Designing a minibinder against a BON domain-containing protein

The target is a BON domain-containing protein from Planctomycetota, and the sequence here may be just one domain of it.

Target sequence: MSFYSPYDEDVVLREERLMSYPLAPSLAEAERLAARIHQAVEEATARSVTDLRVIVEGDSVTLLGRCPSFHIKQKAQHAAMRLAPGSLHNEIVVAWRR

Starting binder, 69 residues: MALKKSFSAEEIERLIRRALRVAREYPDRSEEVADMLFTIFVYYVQGNQEIFVTTANELLKFIERIEAQ

A model of the two together, with the target as the first chain:
């Protein structure tokens, strides 16, 4: 009668292949893109972002770090946008000096 | 609260006037407001509409939070 199959992966995998999912970067490609974005942001911001981290997951790019002004945060945004293949999440924290 | 997808010239003028009022009324926040206004100007001059819109939305959110205090 009923057959439950938590291992019915063949059907799911074939549907995914037939729909031609966009190619996601391999781990090595994601690391290279993160490095390119990291360098572009450092150059655009004159290395003013402290603890800059660039995370690439699929088409999504996330920027982390701290910077002294909103202007620098948006320079980082602009530099990274040129290289991001999809979404860009700018989570750099602005800590204005007083 | 809702992010705007575009700003008309009138909306930008009102945003700038509102931000200047906030800076005058809250002088301890004036340098932060000035930083954001400068950034809006930079991207307006460059004609980069996408960055301009994200920057303007951040200013709007920032001054709304100050006004709500």
């Amino acid at each position: 009668m009923s057959f439950y199959s938590p291992y019915d992966e063949d059907v799911v995998l074939r549907e995914e292949r037939l729909m031609s999912y966009p190619l996601a970067p391999s781990l090595a490609e994601a690391e290279r893109l993160a490095a390119r974005i990291h360098q572009a942001v450092e150059e655009a911001t004159a290395r003013s972002v402290t603890d800059l981290r660039v995370i690439v997951e699929g088409d999504s790019v996330t920027l982390l770090g701290r910077c002294p002004s909103f202007h620098i945060k948006q320079k980082a945004q602009h530099a990274a946008m040129r290289l991001a293949p999809g979404s860009l999440h700018n989570e750099i924290v602005v800590a204005w000096r007083r | 609260m809702a992010l705007k997808k575009s700003f008309s010239a009138e909306e930008i003028e009102r945003l700038i006037r509102r931000a200047l009022r906030v800076a005058r009324e809250y002088p301890d926040r004036s340098e932060e407001v000035a930083d954001m206004l400068f950034t809006i100007f930079v991207y307006y001059v460059q004609g980069n509409q996408e960055i301009f819109v994200t920057t303007a939305n951040e200013l709007l959110k920032f001054i709304e939070r100050i006004e709500a205090q």

The site combines a helical stretch of the target, bearing Phe70, His71, Gln74, Lys75, Gln77, His78 and Met81, with the loop residues Ser69, Trp96, Arg97 and Arg98. The binder meets it mainly with its second and third helices. Every structure and outcome here is computed, and none is measured in an experiment.

Problem. Say whether E32Y + T55Y raises the starting design's predicted binding.

Solution. It doesn't; it lowers it sharply. The binder's Glu32 lies against the target's Trp96, while its Thr55 touches Phe70 and hydrogen-bonds to Gln74. With both tyrosines, no reliable binding arrangement emerges. Their bulk may be to blame, but we cannot say which matters more.

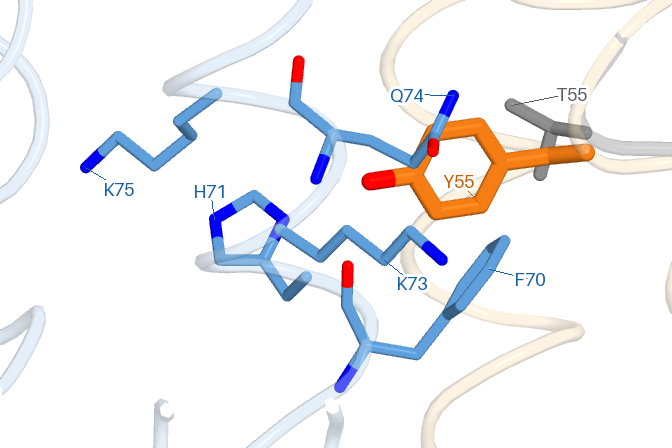
T55Y overlaid on the earlier pose near target Phe70 and Gln74, with the old side chain gray, the new one orange and target residues blue. Each close-up shows one of several predicted models, with close polar atoms joined by dashes; only those that persist from model to model count as bonds in the text.

Problem. Does E32K + E58K + F62Y favour predicted binding or disfavour it?

Solution. It strongly disfavours it, leaving the binder's placement uncertain. Originally, the binder's Glu32 and Phe62 touch the target's Trp96, and its Glu58 touches Phe70. Two charge reversals might suit this arginine- and lysine-bearing site poorly, though the hydroxyl added at 62 could also contribute.

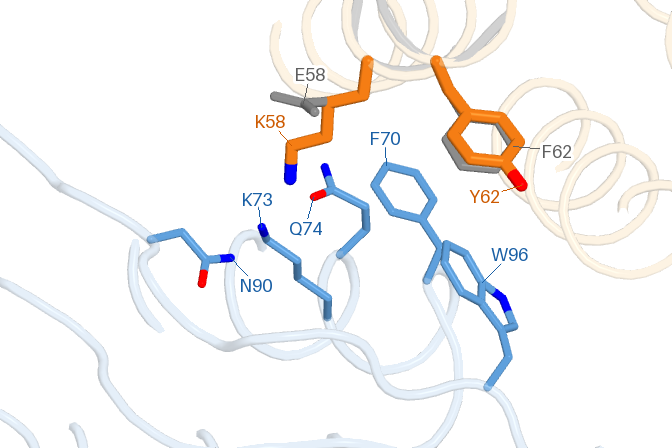
E58K and F62Y overlaid on the earlier pose near target Phe70, Lys73 and Trp96.

Problem. Is the E32H + E50F + E58K variant's predicted binding stronger or weaker?

Solution. Much weaker, with no dependable pose. The binder gives up glutamates that touch the target's Trp96, Met81 and Phe70, respectively. Lost negative charge is again a plausible cause, but no edit is tested alone.

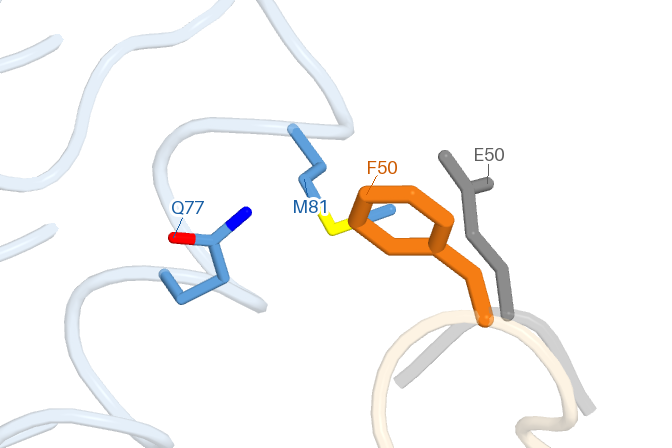
E50F overlaid on the earlier pose near target Gln77 and Met81.

Problem. Say whether V42Y raises predicted binding.

Solution. It does, greatly. Val42, on the binder's second helix, only grazes the target's His71. Tyrosine rests against that histidine, and the binder's Thr39 gains a hydrogen bond to it too. The longer aromatic side chain probably fills space that valine cannot reach. This variant becomes the best design so far.

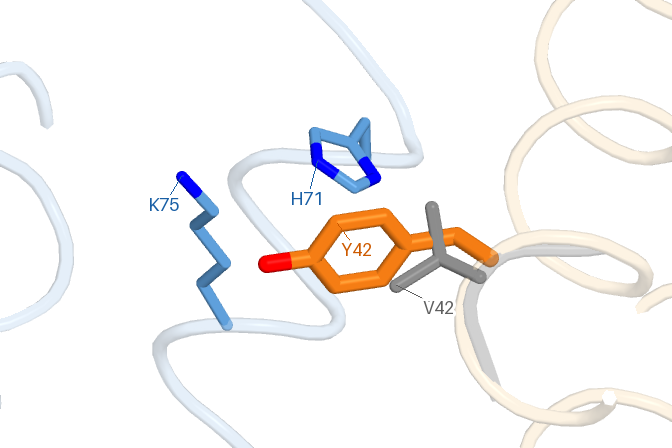
V42Y beside target His71 and Lys75.

Problem. Does E32I favour or disfavour binding in the prediction?

Solution. It disfavours it heavily, and the binder can no longer be placed with confidence. This time the edit at 32 stands alone. Although the target's neighbouring Trp96 is hydrophobic, isoleucine is a poor substitute, perhaps because glutamate's charge complements the nearby Arg98.

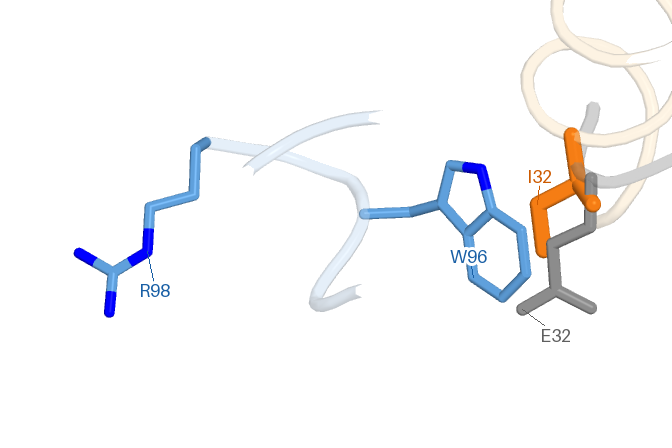
E32I beside target Trp96 and Arg98.

Problem. Pick the word for the D35L variant's predicted binding: stronger or weaker?

Solution. Weaker by far, with no trustworthy pose. The binder's Asp35 nestles among the target's Ser69, Phe70 and Trp96, hydrogen-bonding to Trp96 and to the backbone of Phe70 and His71. Leucine is similar in size but cannot accept those bonds, which likely explains the loss.

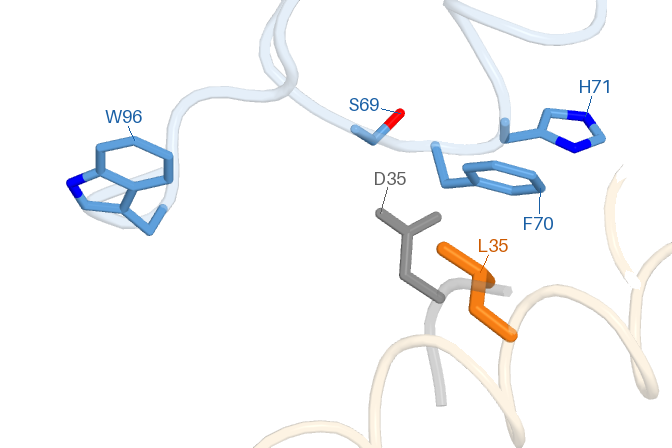
D35L among target Ser69, Phe70, His71 and Trp96.

Problem. Say whether E31Y + T55S raises predicted binding.

Solution. It does. The binder's Glu31 hardly reaches the target's Arg97, whereas Tyr31 lies against Trp96. Ser55 makes less contact with the target's Gln74 than threonine does, but keeps the hydrogen bond and still touches Phe70. The new aromatic contact is a plausible source of the gain, though the edits are not separated. Both are carried forward.

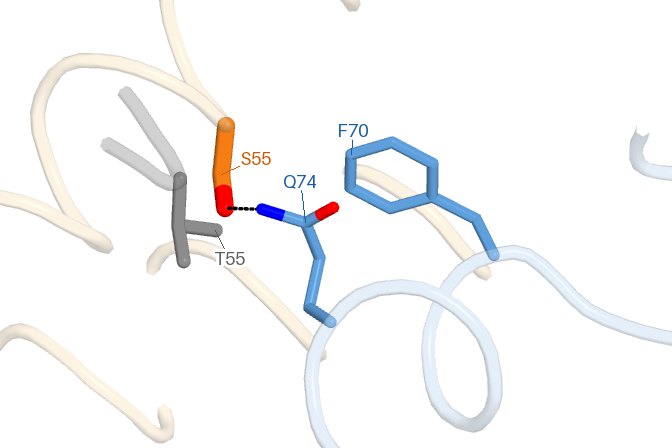
T55S beside target Phe70 and Gln74.

Problem. Does A2S + V45G favour predicted binding or disfavour it?

Solution. Neither, it seems. Binder positions 2, in a loop, and 45, in the second helix, make no lasting contact with the target before or after. A backbone hydrogen bond appears between the binder's Asp28 and the target's Arg98, without evident benefit. Neither edit is kept.

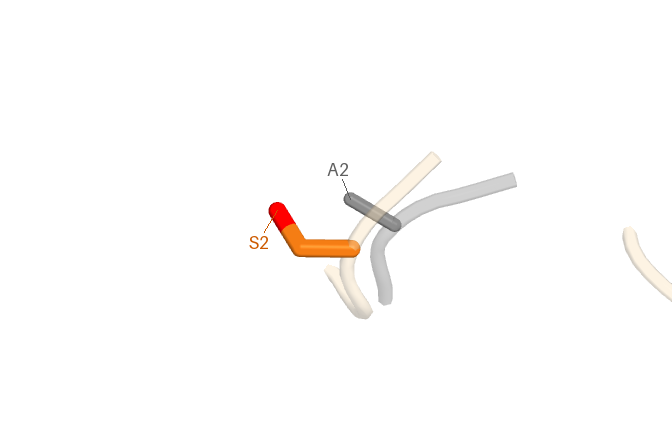
A2S, with no target residue close enough to be drawn.

Problem. Is the D35W + I51L variant predicted to bind more strongly or more weakly?

Solution. Far more weakly, and its position is unresolved. Tryptophan replaces the binder's small, hydrogen-bonding Asp35, while leucine reshapes a side chain that meets the target's Gln77, His78 and Met81. Given D35L, losing the aspartate may be enough, so we learn little about position 51.

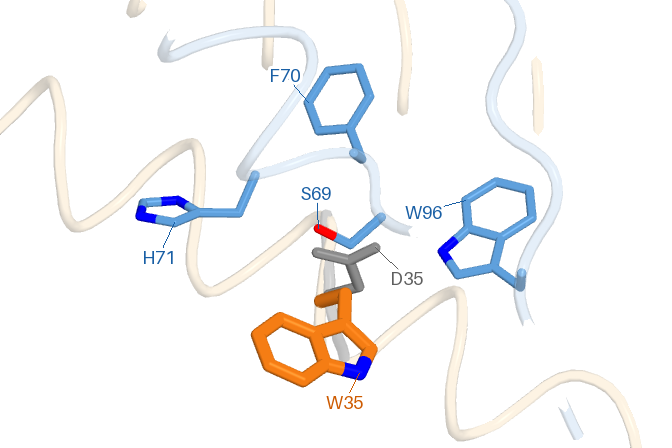
D35W overlaid on the earlier pose among target Ser69, Phe70, His71 and Trp96.

Problem. Say whether Y31W + T39V + F62I raises predicted binding.

Solution. It doesn't; it lowers it steeply, and no convincing complex forms. The binder's Tyr31 and Phe62 both touch the target's Trp96, while its Thr39 sits against Phe70, His71 and Gln74. Valine lacks the hydroxyl for bonding to His71, but the altered shapes around Trp96 could matter as much.

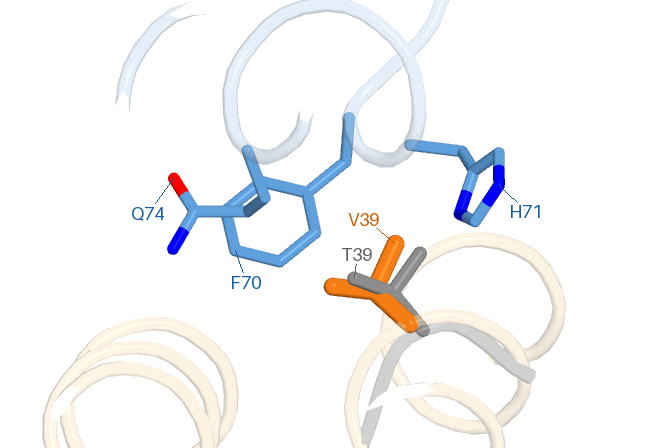
T39V overlaid on the earlier pose near target Phe70, His71 and Gln74.

Problem. Does Y42H + E58D favour or disfavour modelled binding?

Solution. It disfavours it. The binder's His42 still meets the target's His71, and its Asp58 still meets Phe70, but the hydrogen bond from the binder's Thr39 to His71 disappears. That bond arrives with Tyr42, so tyrosine may help position His71, although the shorter acid at 58 could share the blame.

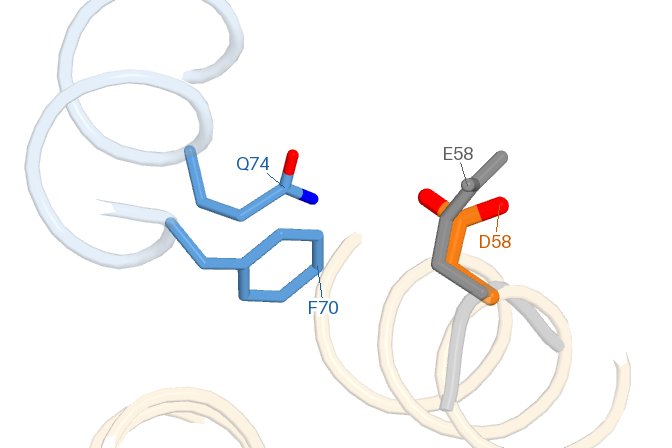
E58D beside target Phe70 and Gln74.

Problem. Pick the word for the F7W + Y43F + Q46L variant's predicted binding: stronger or weaker?

Solution. Stronger. On the binder's second helix, Phe43 keeps tyrosine's contacts with the target's Gln74 and His78 and adds Lys75. Leu46 settles against His78, which glutamine only brushes. Loop position 7 has no persistent target contact either way. Better nonpolar coverage around His78 is a reasonable explanation, though no single edit can take the credit. All three join the best design so far.

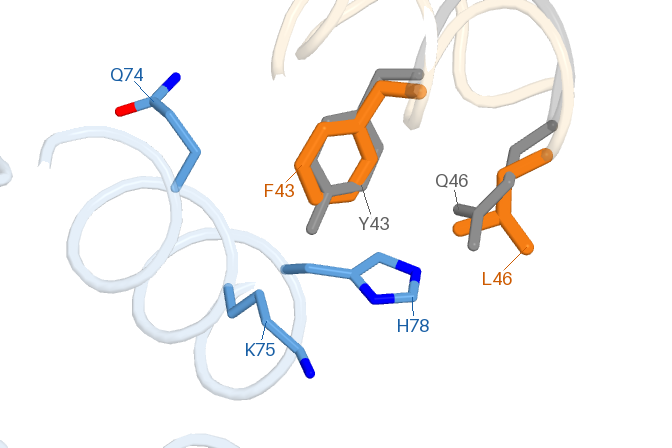
Y43F and Q46L beside target Gln74, Lys75 and His78.

Problem. Say whether D35L raises predicted binding in this updated design.

Solution. It doesn't; again it lowers it drastically and leaves the pose in doubt. The added contacts elsewhere apparently cannot replace the aspartate's hydrogen bonds to the target's Phe70, His71 and Trp96.

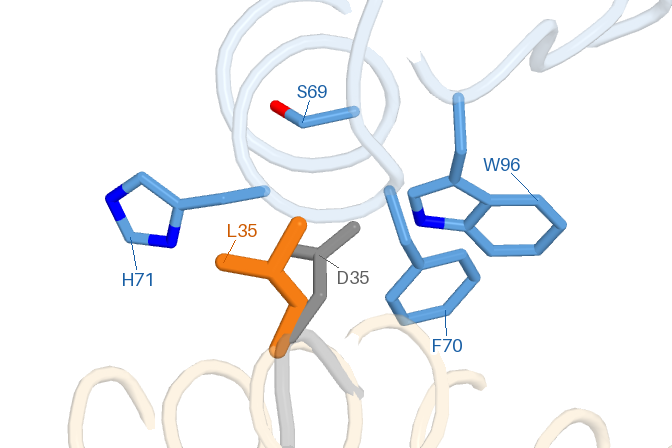
D35L overlaid on the earlier pose among target Ser69, Phe70, His71 and Trp96.

Problem. Does E32L + F38T favour predicted binding or disfavour it?

Solution. It strongly disfavours it. By now the binder's Glu32 forms a salt bridge with the target's Arg98. Leucine still touches Trp96 but loses that bridge, and Thr38 gives up phenylalanine's contact with His71. The binder's Phe62 also leaves Trp96, while its Tyr42 picks up Lys75. The lost bridge fits the earlier results at 32, but the lost ring may count too.

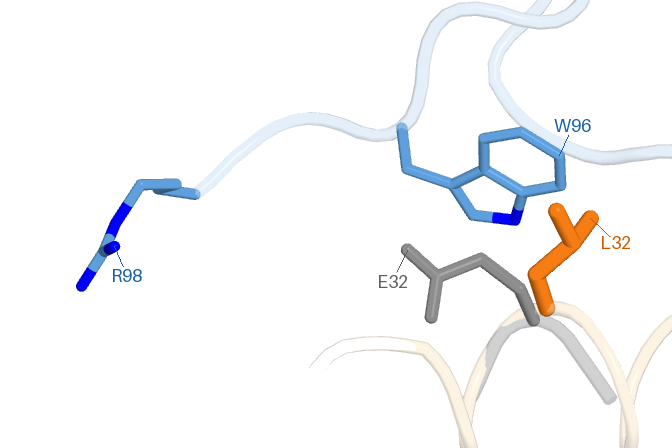
E32L beside target Trp96 and Arg98.

Problem. Is the Y42F + F43A variant's computed binding stronger or weaker?

Solution. Much weaker, with no settled placement. The binder loses the hydroxyl of Tyr42, beside the target's His71, and the ring of Phe43, which spans Gln74, Lys75 and His78. Removing the ring is the bigger chemical change, but its effect is not isolated.

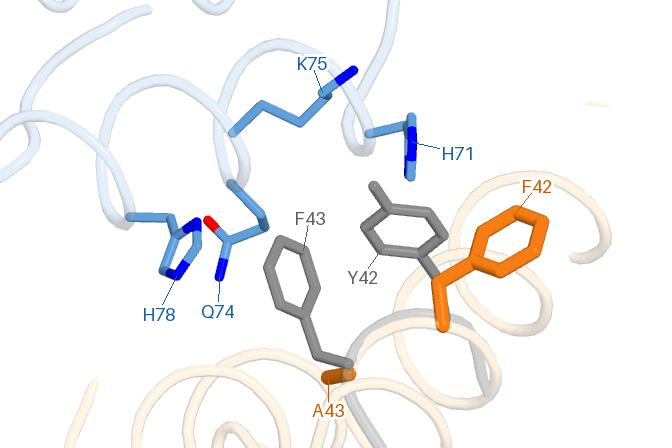
Y42F and F43A overlaid on the earlier pose near target His71, Gln74, Lys75 and His78.

Problem. Say whether Y31F raises predicted binding.

Solution. It doesn't; binding is about flat. Either ring rests on the target's Trp96, suggesting that the hydroxyl contributes little. Tyrosine stays.

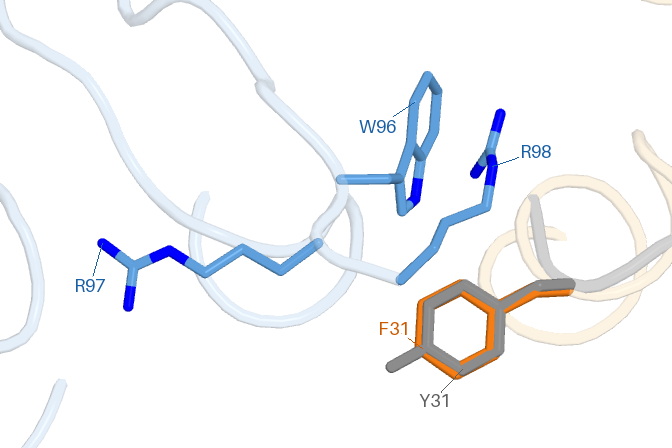
Y31F beside target Trp96, Arg97 and Arg98.

The best design overall carries F7W + E31Y + V42Y + Y43F + Q46L + T55S. It is predicted to bind far better than the start, with a confidently modelled interface.

Final sequence: MALKKSWSAEEIERLIRRALRVAREYPDRSYEVADMLFTIFYFYVLGNQEIFVTSANELLKFIERIEAQ

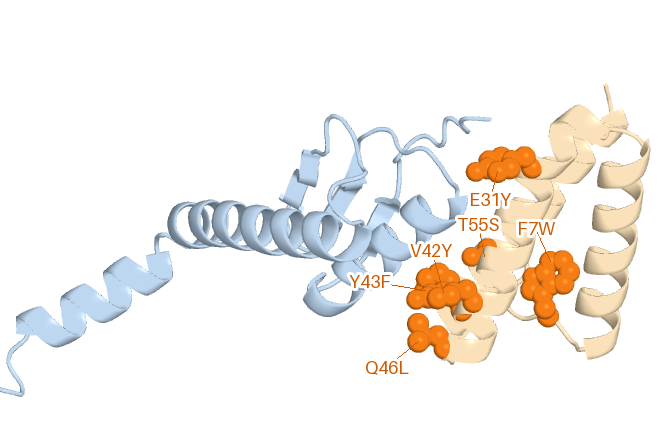
The final complex, with the target pale blue, the binder pale orange and side chains that differ from the start as orange spheres.

What does this target want? The predictions favour polar anchors surrounded by nonpolar contacts. The clearest single-edit evidence supports the binder's Asp35, bonding to the target's Trp96 and the backbone of Phe70 and His71, its Glu32 beside Arg98, and its Tyr42 against His71. Tyrosine or phenylalanine at 31 serves about equally against Trp96.

On evidence from combined edits, the predictions also favour the binder's Phe43 and Leu46 around the target's His78, small hydroxyl-bearing residues at 39 and 55 for His71 and Gln74, and keeping Phe38, Glu58 and Phe62. They argue against hydrophobic replacements at 32 or 35 and, less certainly, against lysines at 32 and 58, bulk at 55, or small side chains at 38 and 43.